# Replacements in a nanobody against a YqcC family protein

The target is a YqcC family protein from Pseudomonadota.

Target sequence: MRHREEIILQITDAIEGELRRLELWELHTPAPEALLSEQPFCFDTLTFTQWLQWIFLVRVRKTITNGLPLPTRSDIHPLAEHVFADLDFDSAALLKSIKRFDRAISQSPDDTGSP

Starting nanobody, numbered sequentially along the chain: QVQLVESGGGLVQAGGSLRLSCAASGRTSSLVQVGWFRQAPGKEREIVGAIDLLVSIIYYADSVRGRVTISRDYAQNTVYLQMNSLKPEDTAVYYCAAAVNIDSALVLLPEEVDYWGQGTQVTVSS

A model of the two together, with the target as the first chain:
């Protein structure tokens, strides 16, 4: 596993850790229909923290563990910051981890590698 | 069923820009990933880039990174590929592609594509 992929997996673990600390980590998956929303981030069927757990983390981890190329752009932090501003929980560490994810994904290593 | 229609192809001089559009119709609520592939004469079809609609994360192939941008218009169910600083090597038929597999990885693989568009020709002259 490459160093950048290890860093991104550590960030996903930090995001999971914050969801668990905040008591937002769920034991049971949402109904299948909730995962098929037409809306961005499934905002009409999922809370943002449910979307993090059941969509975002699952897909990021699968990409890395299957040895697939990483995404090259992520800009999730501004939405997270907006959503969490209206919620009453201690979101600072979770927001920091999301920002760190965006930076790690969007940081361009040398483009000489083949996809 | 989903139908994908590309537009915006054509002839452009090297260094120029083009914006391709992929309009989706039908049961578009099932789409998880939408992206662009291209195929030059005598070469295999290759990914250009894709957007994951559920996580709003984008992949760009190394050969085009820094020169292309993918964006979307939710109201019109349209995904755009803006290509800048075009080179003769970018000459190809460009295909819109979409997948419905919610458990897919963040990179759109050609074997996981469920719907292909007809393709639009992009020709970059020197």
């Amino acid at each position: 596993m490459r160093h950048r992929e290890e860093i991104i997996l550590q960030i996903t673990d930090a995001i999971e850790g914050e969801l668990r600390r905040l008591e937002l980590w769920e034991l049971h998956t949402p109904a299948p229909e909730a995962l098929l929303s037409e809306q961005p981030f499934c905002f009409d069927t999922l809370t943002f923290t449910q979307w993090l757990q059941w969509i975002f983390l699952v897909r990021v981890r699968k990409t890395i563990t299957n040895g697939l190329p990483l995404p090259t752009r992520s800009d999730i932090h501004p939405l997270a910051e907006h959503v969490f501003a209206d919620l009453d929980f201690d979101s600072a560490a979770l927001l920091k981890s999301i920002k760190r994810f965006d930076r790690a994904i969007s940081q361009s290593p040398d483009d000489t590698g083949s996809p | 069923q989903v139908q994908l229609v590309e537009s915006g192809g054509g002839l452009v001089q090297a260094g120029g820009s083009l914006r391709l559009s992929c309009a989706a119709s039908g049961r578009t609520s099932s789409l998880v990933q939408v992206g662009w592939f291209r195929q030059a004469p005598g070469k295999e079809r290759e990914i250009v880039g894709a957007i994951d609609l559920l996580v709003s994360i984008i992949y760009y192939a190394d050969s085009v990174r820094g020169r292309v941008t993918i964006s979307r218009d939710y109201a019109q169910n349209t995904v755009y590929l803006q290509m800048n600083s075009l080179k003769p090597e970018d000459t190809a038929v460009y295909y819109c592609a979409a997948a419905v597999n919610i458990d897919s990885a963040l990179v759109l693989l050609p074997e996981e594509v469920d719907y292909w568009g007809q393709g639009t020709q992009v020709t970059v002259s020197s």

Every structure and every effect on binding described here is computed, so each is a plausible estimate and none is a measurement.

## Trial 1: Y59V + A105Y

Y59V + A105Y is a far poorer predicted binder than the starting design, which remains the baseline. In the starting nanobody, Tyr59 of CDR2 lies against target Pro69 and Pro71. Ala105 of CDR3 sits against target Thr63 and Leu68, its backbone hydrogen-bonded to target Arg59. The variant cannot be placed reliably. Valine may offer too little surface, or tyrosine may overfill the alanine's space.

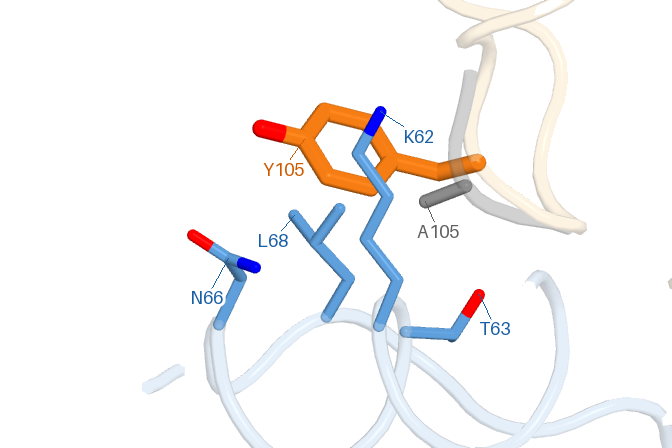
A105Y, with the old side chain gray, the new one orange, and target Lys62, Thr63, Asn66 and Leu68 blue. Dashes in these pictures mark polar contacts in a single prediction; the text counts only contacts that most of the models share.

## Trial 2: I58F + L109I

With I58F + L109I, predicted affinity increases, and both replacements enter the baseline. CDR2 position 58 keeps its backbone pairing with target Thr72 and Arg73, and the new ring also rests on that arginine. In CDR3, Ile109 only grazes target Leu68, which leucine met more fully, while nanobody Val107 gains target Pro71. Aromatic rings pair well with arginine, a possible source of the gain, but neither replacement is tested alone.

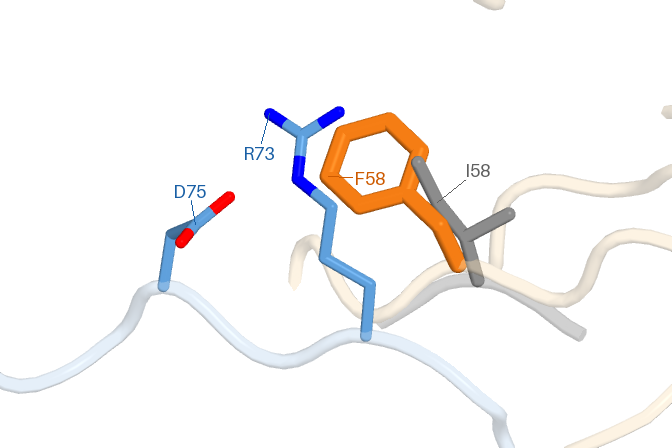
I58F beside target Arg73 and Asp75.

## Trial 3: T28G + L106M

T28G + L106M leaves predicted affinity about the same, so the baseline stands. CDR1 position 28 goes from no steady contact to brushing target Glu38. In CDR3, Met106 covers target Arg59, Val60 and Pro71 as leucine does, but touches target Thr63 without leucine's backbone hydrogen bond. Nanobody Ser30 gains a hydrogen bond, while its Ser29 and Ser104 each lose an interaction. A flexible hydrophobic side chain seems acceptable at 106.

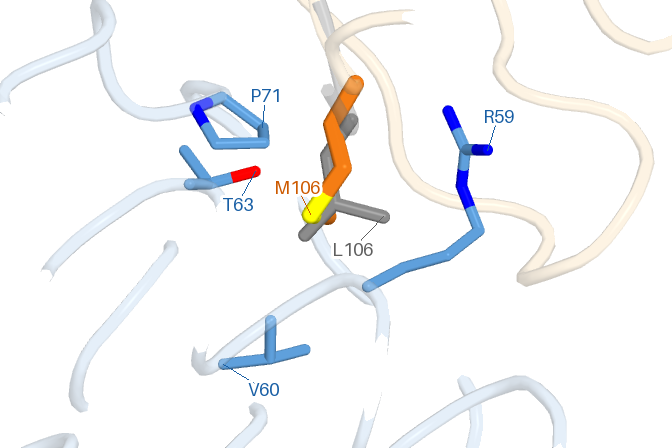
L106M among target Arg59, Val60, Thr63 and Pro71.

## Trial 4: I57S + L106G

Predicted affinity decreases sharply with I57S + L106G. In the baseline, Ile57 of CDR2 nestles among target Pro71, Ser74, Ile76 and Phe101, while nanobody Leu106 covers the adjoining patch at target Arg59, Val60 and Pro71. Serine and glycine remove most of this nonpolar bulk, which probably explains why no dependable complex emerges.

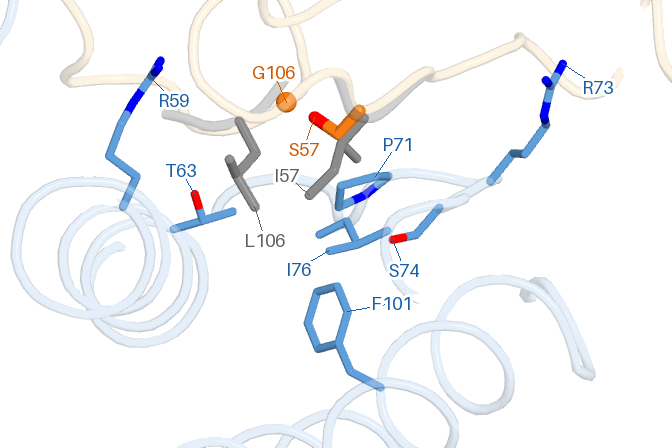
I57S + L106G laid onto the baseline's pose, near target Arg59, Thr63, Pro71, Ile76 and Phe101.

## Trial 5: V55T + D103Q

V55T + D103Q is a comparable predicted binder and is not carried forward. Threonine has nearly valine's shape and keeps the CDR2 contact with target Trp51. CDR3 position 103 bonds to target Lys62 through its backbone, which glutamine supplies as well as aspartate. Elsewhere, nanobody Leu54 gains a backbone bond to target Phe41 and nanobody Tyr59 reaches target Pro69, while nanobody Val107 loses target Pro71.

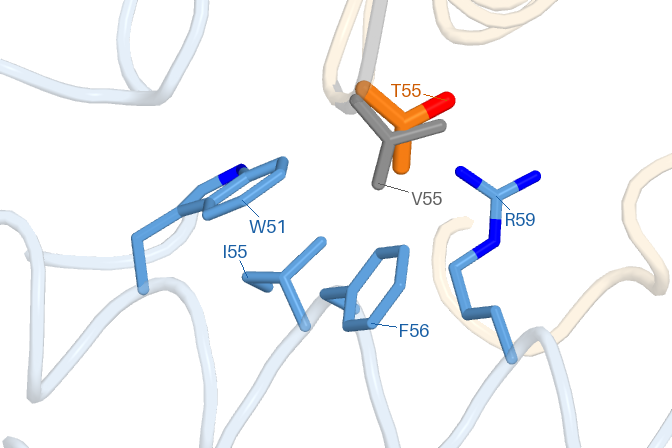
V55T beside target Trp51, Ile55, Phe56 and Arg59.

## Trial 6: L54P + L106P

L54P + L106P makes a much poorer predicted binder, with no trustworthy placement on the target. Leu54 of CDR2 only skims target Phe41, Trp51, Ile55 and Arg59, whereas nanobody Leu106 provides both nonpolar contact and a backbone hydrogen bond to target Thr63. Proline restricts the backbone and lacks an amide hydrogen, so it could distort either loop.

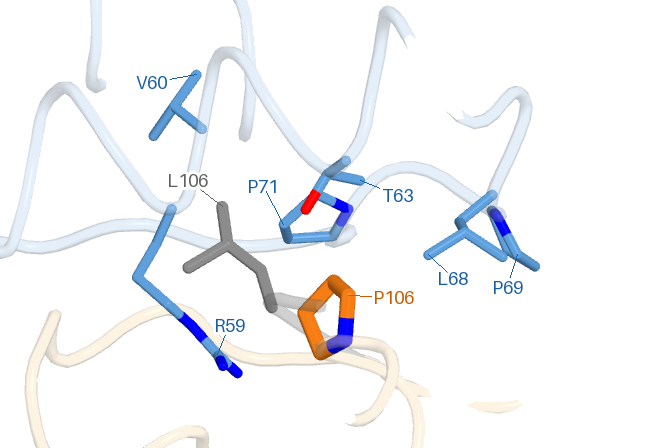
L106P with target Arg59, Val60, Thr63, Leu68, Pro69 and Pro71.

## Trial 7: T28F + Y59N

For T28F + Y59N, predicted affinity decreases, and the baseline holds. Nanobody position 28 has no steady contact before or after. Nanobody Asn59 still meets target Pro71 but loses tyrosine's contact with target Thr72. The missing ring is therefore the likelier cause, though the pair does not isolate it.

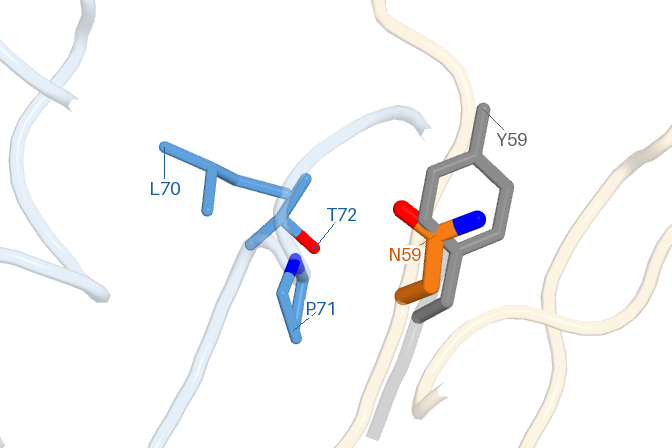
Y59N next to target Leu70, Pro71 and Thr72.

## Trial 8: L54M + V55Y

A large decrease in predicted affinity follows L54M + V55Y. In the baseline, nanobody Leu54 is only loosely engaged, and the neighbouring Val55 leans on target Trp51. The variant's position is too uncertain to read contacts from. Since valine-sized threonine is tolerated at 55, tyrosine may simply be too big, although the methionine could contribute.

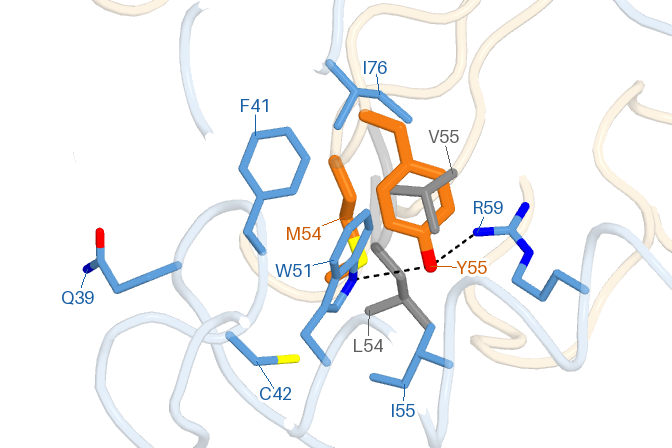
L54M + V55Y near target Phe41, Trp51, Ile55 and Arg59.

## Trial 9: Y59K + A105Q

Y59K + A105Q is a far poorer predicted binder and yields no reliable complex. Lysine puts a flexible, charged chain where nanobody Tyr59 covers target Pro71 and Thr72. Glutamine needs much more room than nanobody Ala105 takes beside target Leu68. As in trial 1, losing the ring and crowding CDR3 are both plausible causes.

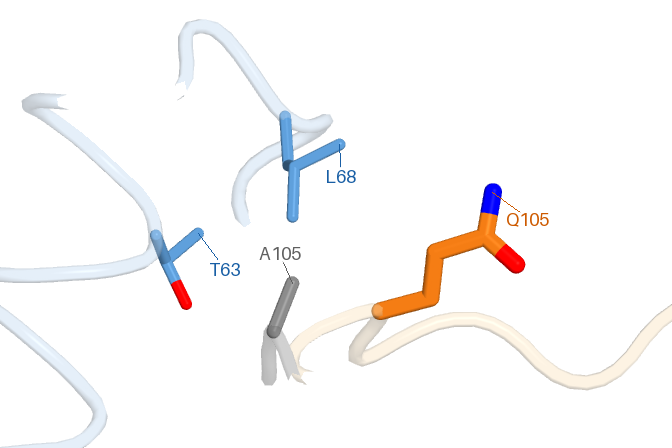
A105Q beside target Thr63 and Leu68.

## Trial 10: I57K + S104M

With I57K + S104M, predicted affinity decreases steeply, and the binding geometry is unresolved. Lysine would bring a charge into the largely nonpolar site of nanobody Ile57, beside target Ile76 and Phe101. In CDR3, methionine removes the Ser104 hydroxyl that bonds to target Arg59. Burying a charge looks costly, but the two effects cannot be separated.

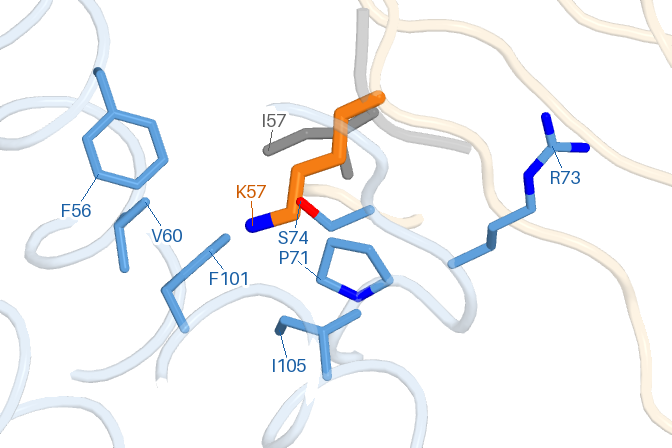
I57K laid onto the baseline's pose, among target Phe56, Val60, Pro71, Phe101 and Ile105.

## Trial 11: S56G + A105T

S56G + A105T is a poorer predicted binder and is set aside. Glycine gives up the faint contacts of CDR2 Ser56 with target Phe41 and Asp75. Nanobody Thr105 keeps alanine's interactions and adds target Lys62 and Thr63. Nanobody Tyr59 gains target Pro69, while nanobody Val107 loses target Pro71. These contacts do not clearly explain the decrease; glycine may loosen CDR2, or threonine may fit awkwardly.

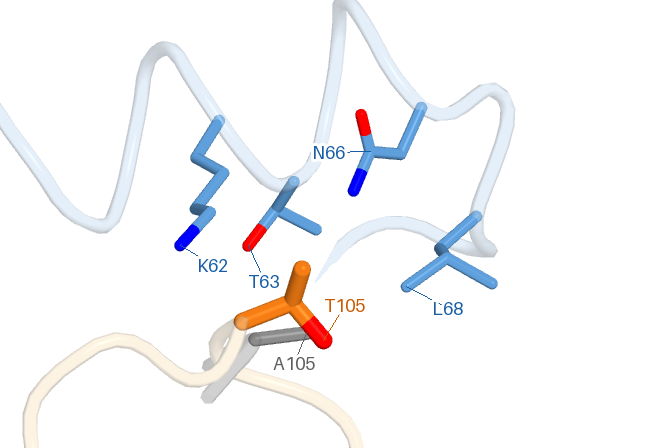
A105T with target Lys62, Thr63, Asn66 and Leu68.

## Trial 12: D52N + Y59P

D52N + Y59P decreases predicted affinity greatly, leaving no credible docking arrangement. Neutral asparagine cannot keep the salt bridge between CDR2 Asp52 and target Arg59. Proline removes the tyrosine ring from target Pro71 and Thr72, and may also disturb the backbone pairing made next door by nanobody residue 58.

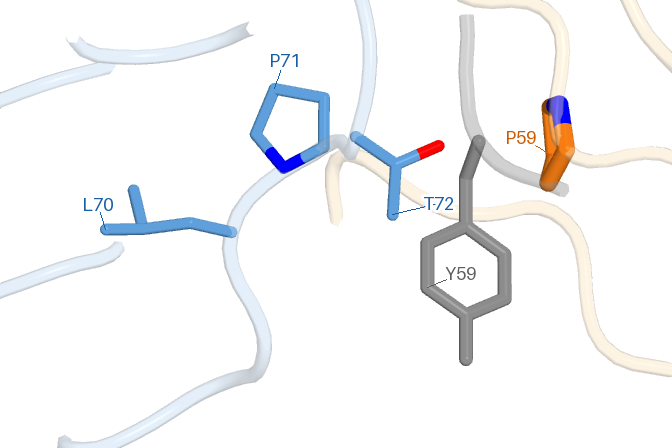
Y59P beside target Leu70, Pro71 and Thr72.

## Trial 13: I57M + F58I

I57M + F58I is a better predicted binder and becomes the baseline. Nanobody Met57 retains target Pro71, Ser74 and Phe101 and trades target Ile76 for Phe56. Its longer, unbranched chain may fit this hydrophobic site more comfortably. Position 58 returns to isoleucine, losing the ring's contact with target Arg73 but keeping the backbone pairing and adding a backbone hydrogen bond to target Thr72. The phenylalanine from trial 2 is thus dispensable, at least alongside Met57.

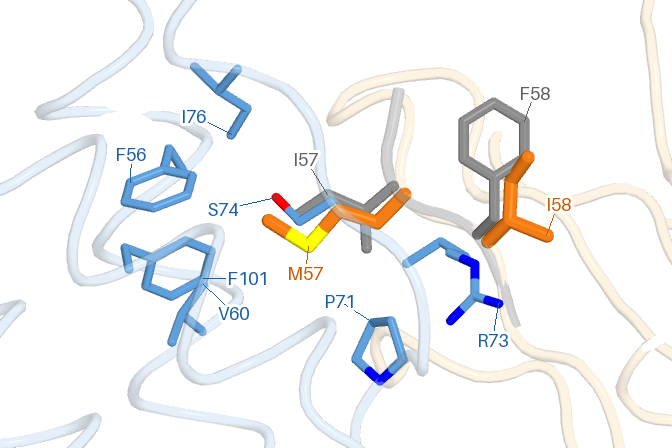
I57M + F58I among target Phe56, Pro71, Arg73, Ile76 and Phe101.

## Trial 14: L106F + V107L

Predicted affinity decreases by a wide margin with L106F + V107L, and neither replacement is kept. Nanobody Phe106 loses target Val60 and the backbone bond to target Thr63. Nanobody Leu107 touches only target Pro69, where valine spans Pro69, Leu70 and Pro71. Further along CDR3, Ile102 loses target Leu35, and the backbones of residues 103 and 104 lose their bonds to target Lys62 and Arg59. The added bulk seems to lever the loop away.

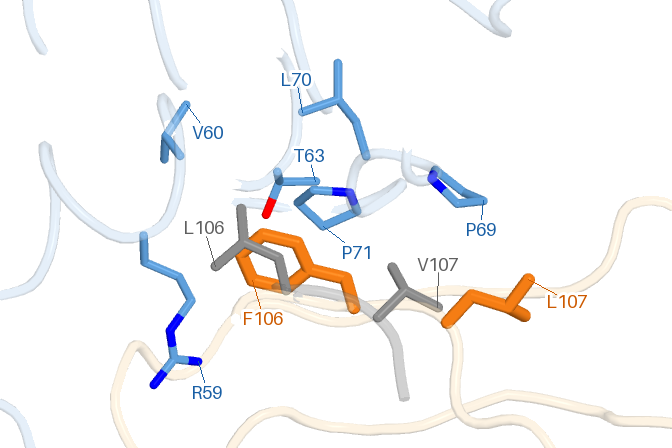
L106F + V107L against target Arg59, Val60, Thr63, Pro69, Leu70 and Pro71.

## Trial 15: L54R + S104D

L54R + S104D gives a better predicted binder, and both replacements are kept. Nanobody Leu54, in the baseline, touches target Ile55 and bonds through its backbone to target Trp51. Arg54 instead lies along target Glu38 and Pro40, hydrogen-bonds to the backbone of target Ser37 and Glu38, and pairs its own backbone with target Phe41. Arginine is well suited to a loop's exposed carbonyls.

Nanobody Asp104 exchanges serine's bonds to target Arg59 for a salt bridge with target Lys62 and a backbone bond to target Thr63. Elsewhere, nanobody Arg27 gains a salt bridge to target Glu38, nanobody Val55 takes over target Phe41 from its neighbour Ser56, and that serine pairs backbones with target Asp75. Nanobody Asp52 loses its salt bridge, and nanobody Ser29 no longer rests against target Glu38. With so much rearranged, neither replacement can claim the gain alone.

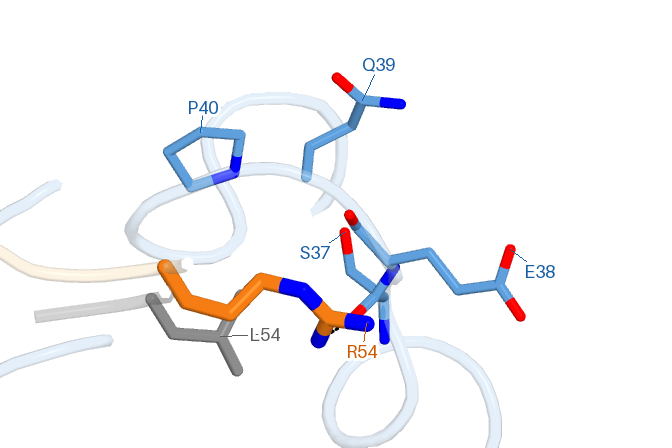
L54R, with the earlier nanobody laid onto the variant's pose, beside target Ser37, Glu38, Gln39 and Pro40.

## The resulting design

The best design is that of trial 15, which differs from the start by L54R + I57M + S104D + L109I. It is a far better predicted binder than the starting nanobody, and its interface is modelled with confidence.

Final sequence: QVQLVESGGGLVQAGGSLRLSCAASGRTSSLVQVGWFRQAPGKEREIVGAIDLRVSMIYYADSVRGRVTISRDYAQNTVYLQMNSLKPEDTAVYYCAAAVNIDDALVLIPEEVDYWGQGTQVTVSS

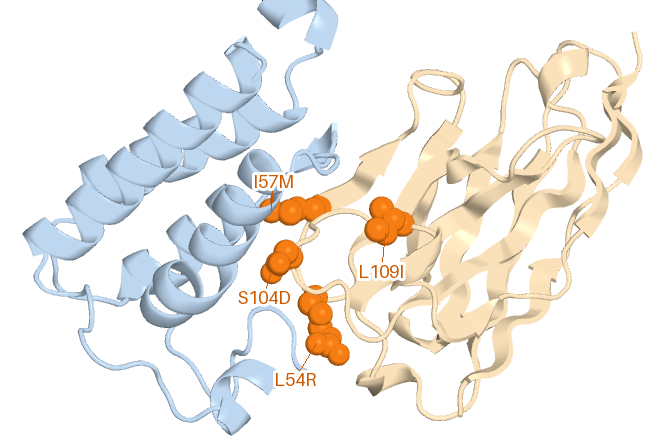
The whole final complex, with the target pale blue, the nanobody pale orange and the side chains that differ from the start as orange spheres.

## What this target wants from a binder

The predictions favor a well-fitted hydrophobic centre, although paired replacements make each positional preference an inference. Nanobody position 57 suits methionine or isoleucine against target Phe56, Pro71 and Phe101. Position 106 suits leucine or methionine beside target Val60, with valine at 107 along target Pro69 to Pro71. Nanobody residue 58 pairs its backbone with target Thr72 and Arg73 as either isoleucine or phenylalanine, and tyrosine is preferred at 59.

Around this centre, the predictions favor complementary polar groups: arginine at 54 for the target loop around Glu38, together with aspartate at 104 for target Lys62. Position 55 appears best kept valine-sized, and 105 as small as alanine.

They disfavor polar or charged residues at 57, glycine at 106, proline in the contacting segments, and extra bulk at 55 or across 105 to 107.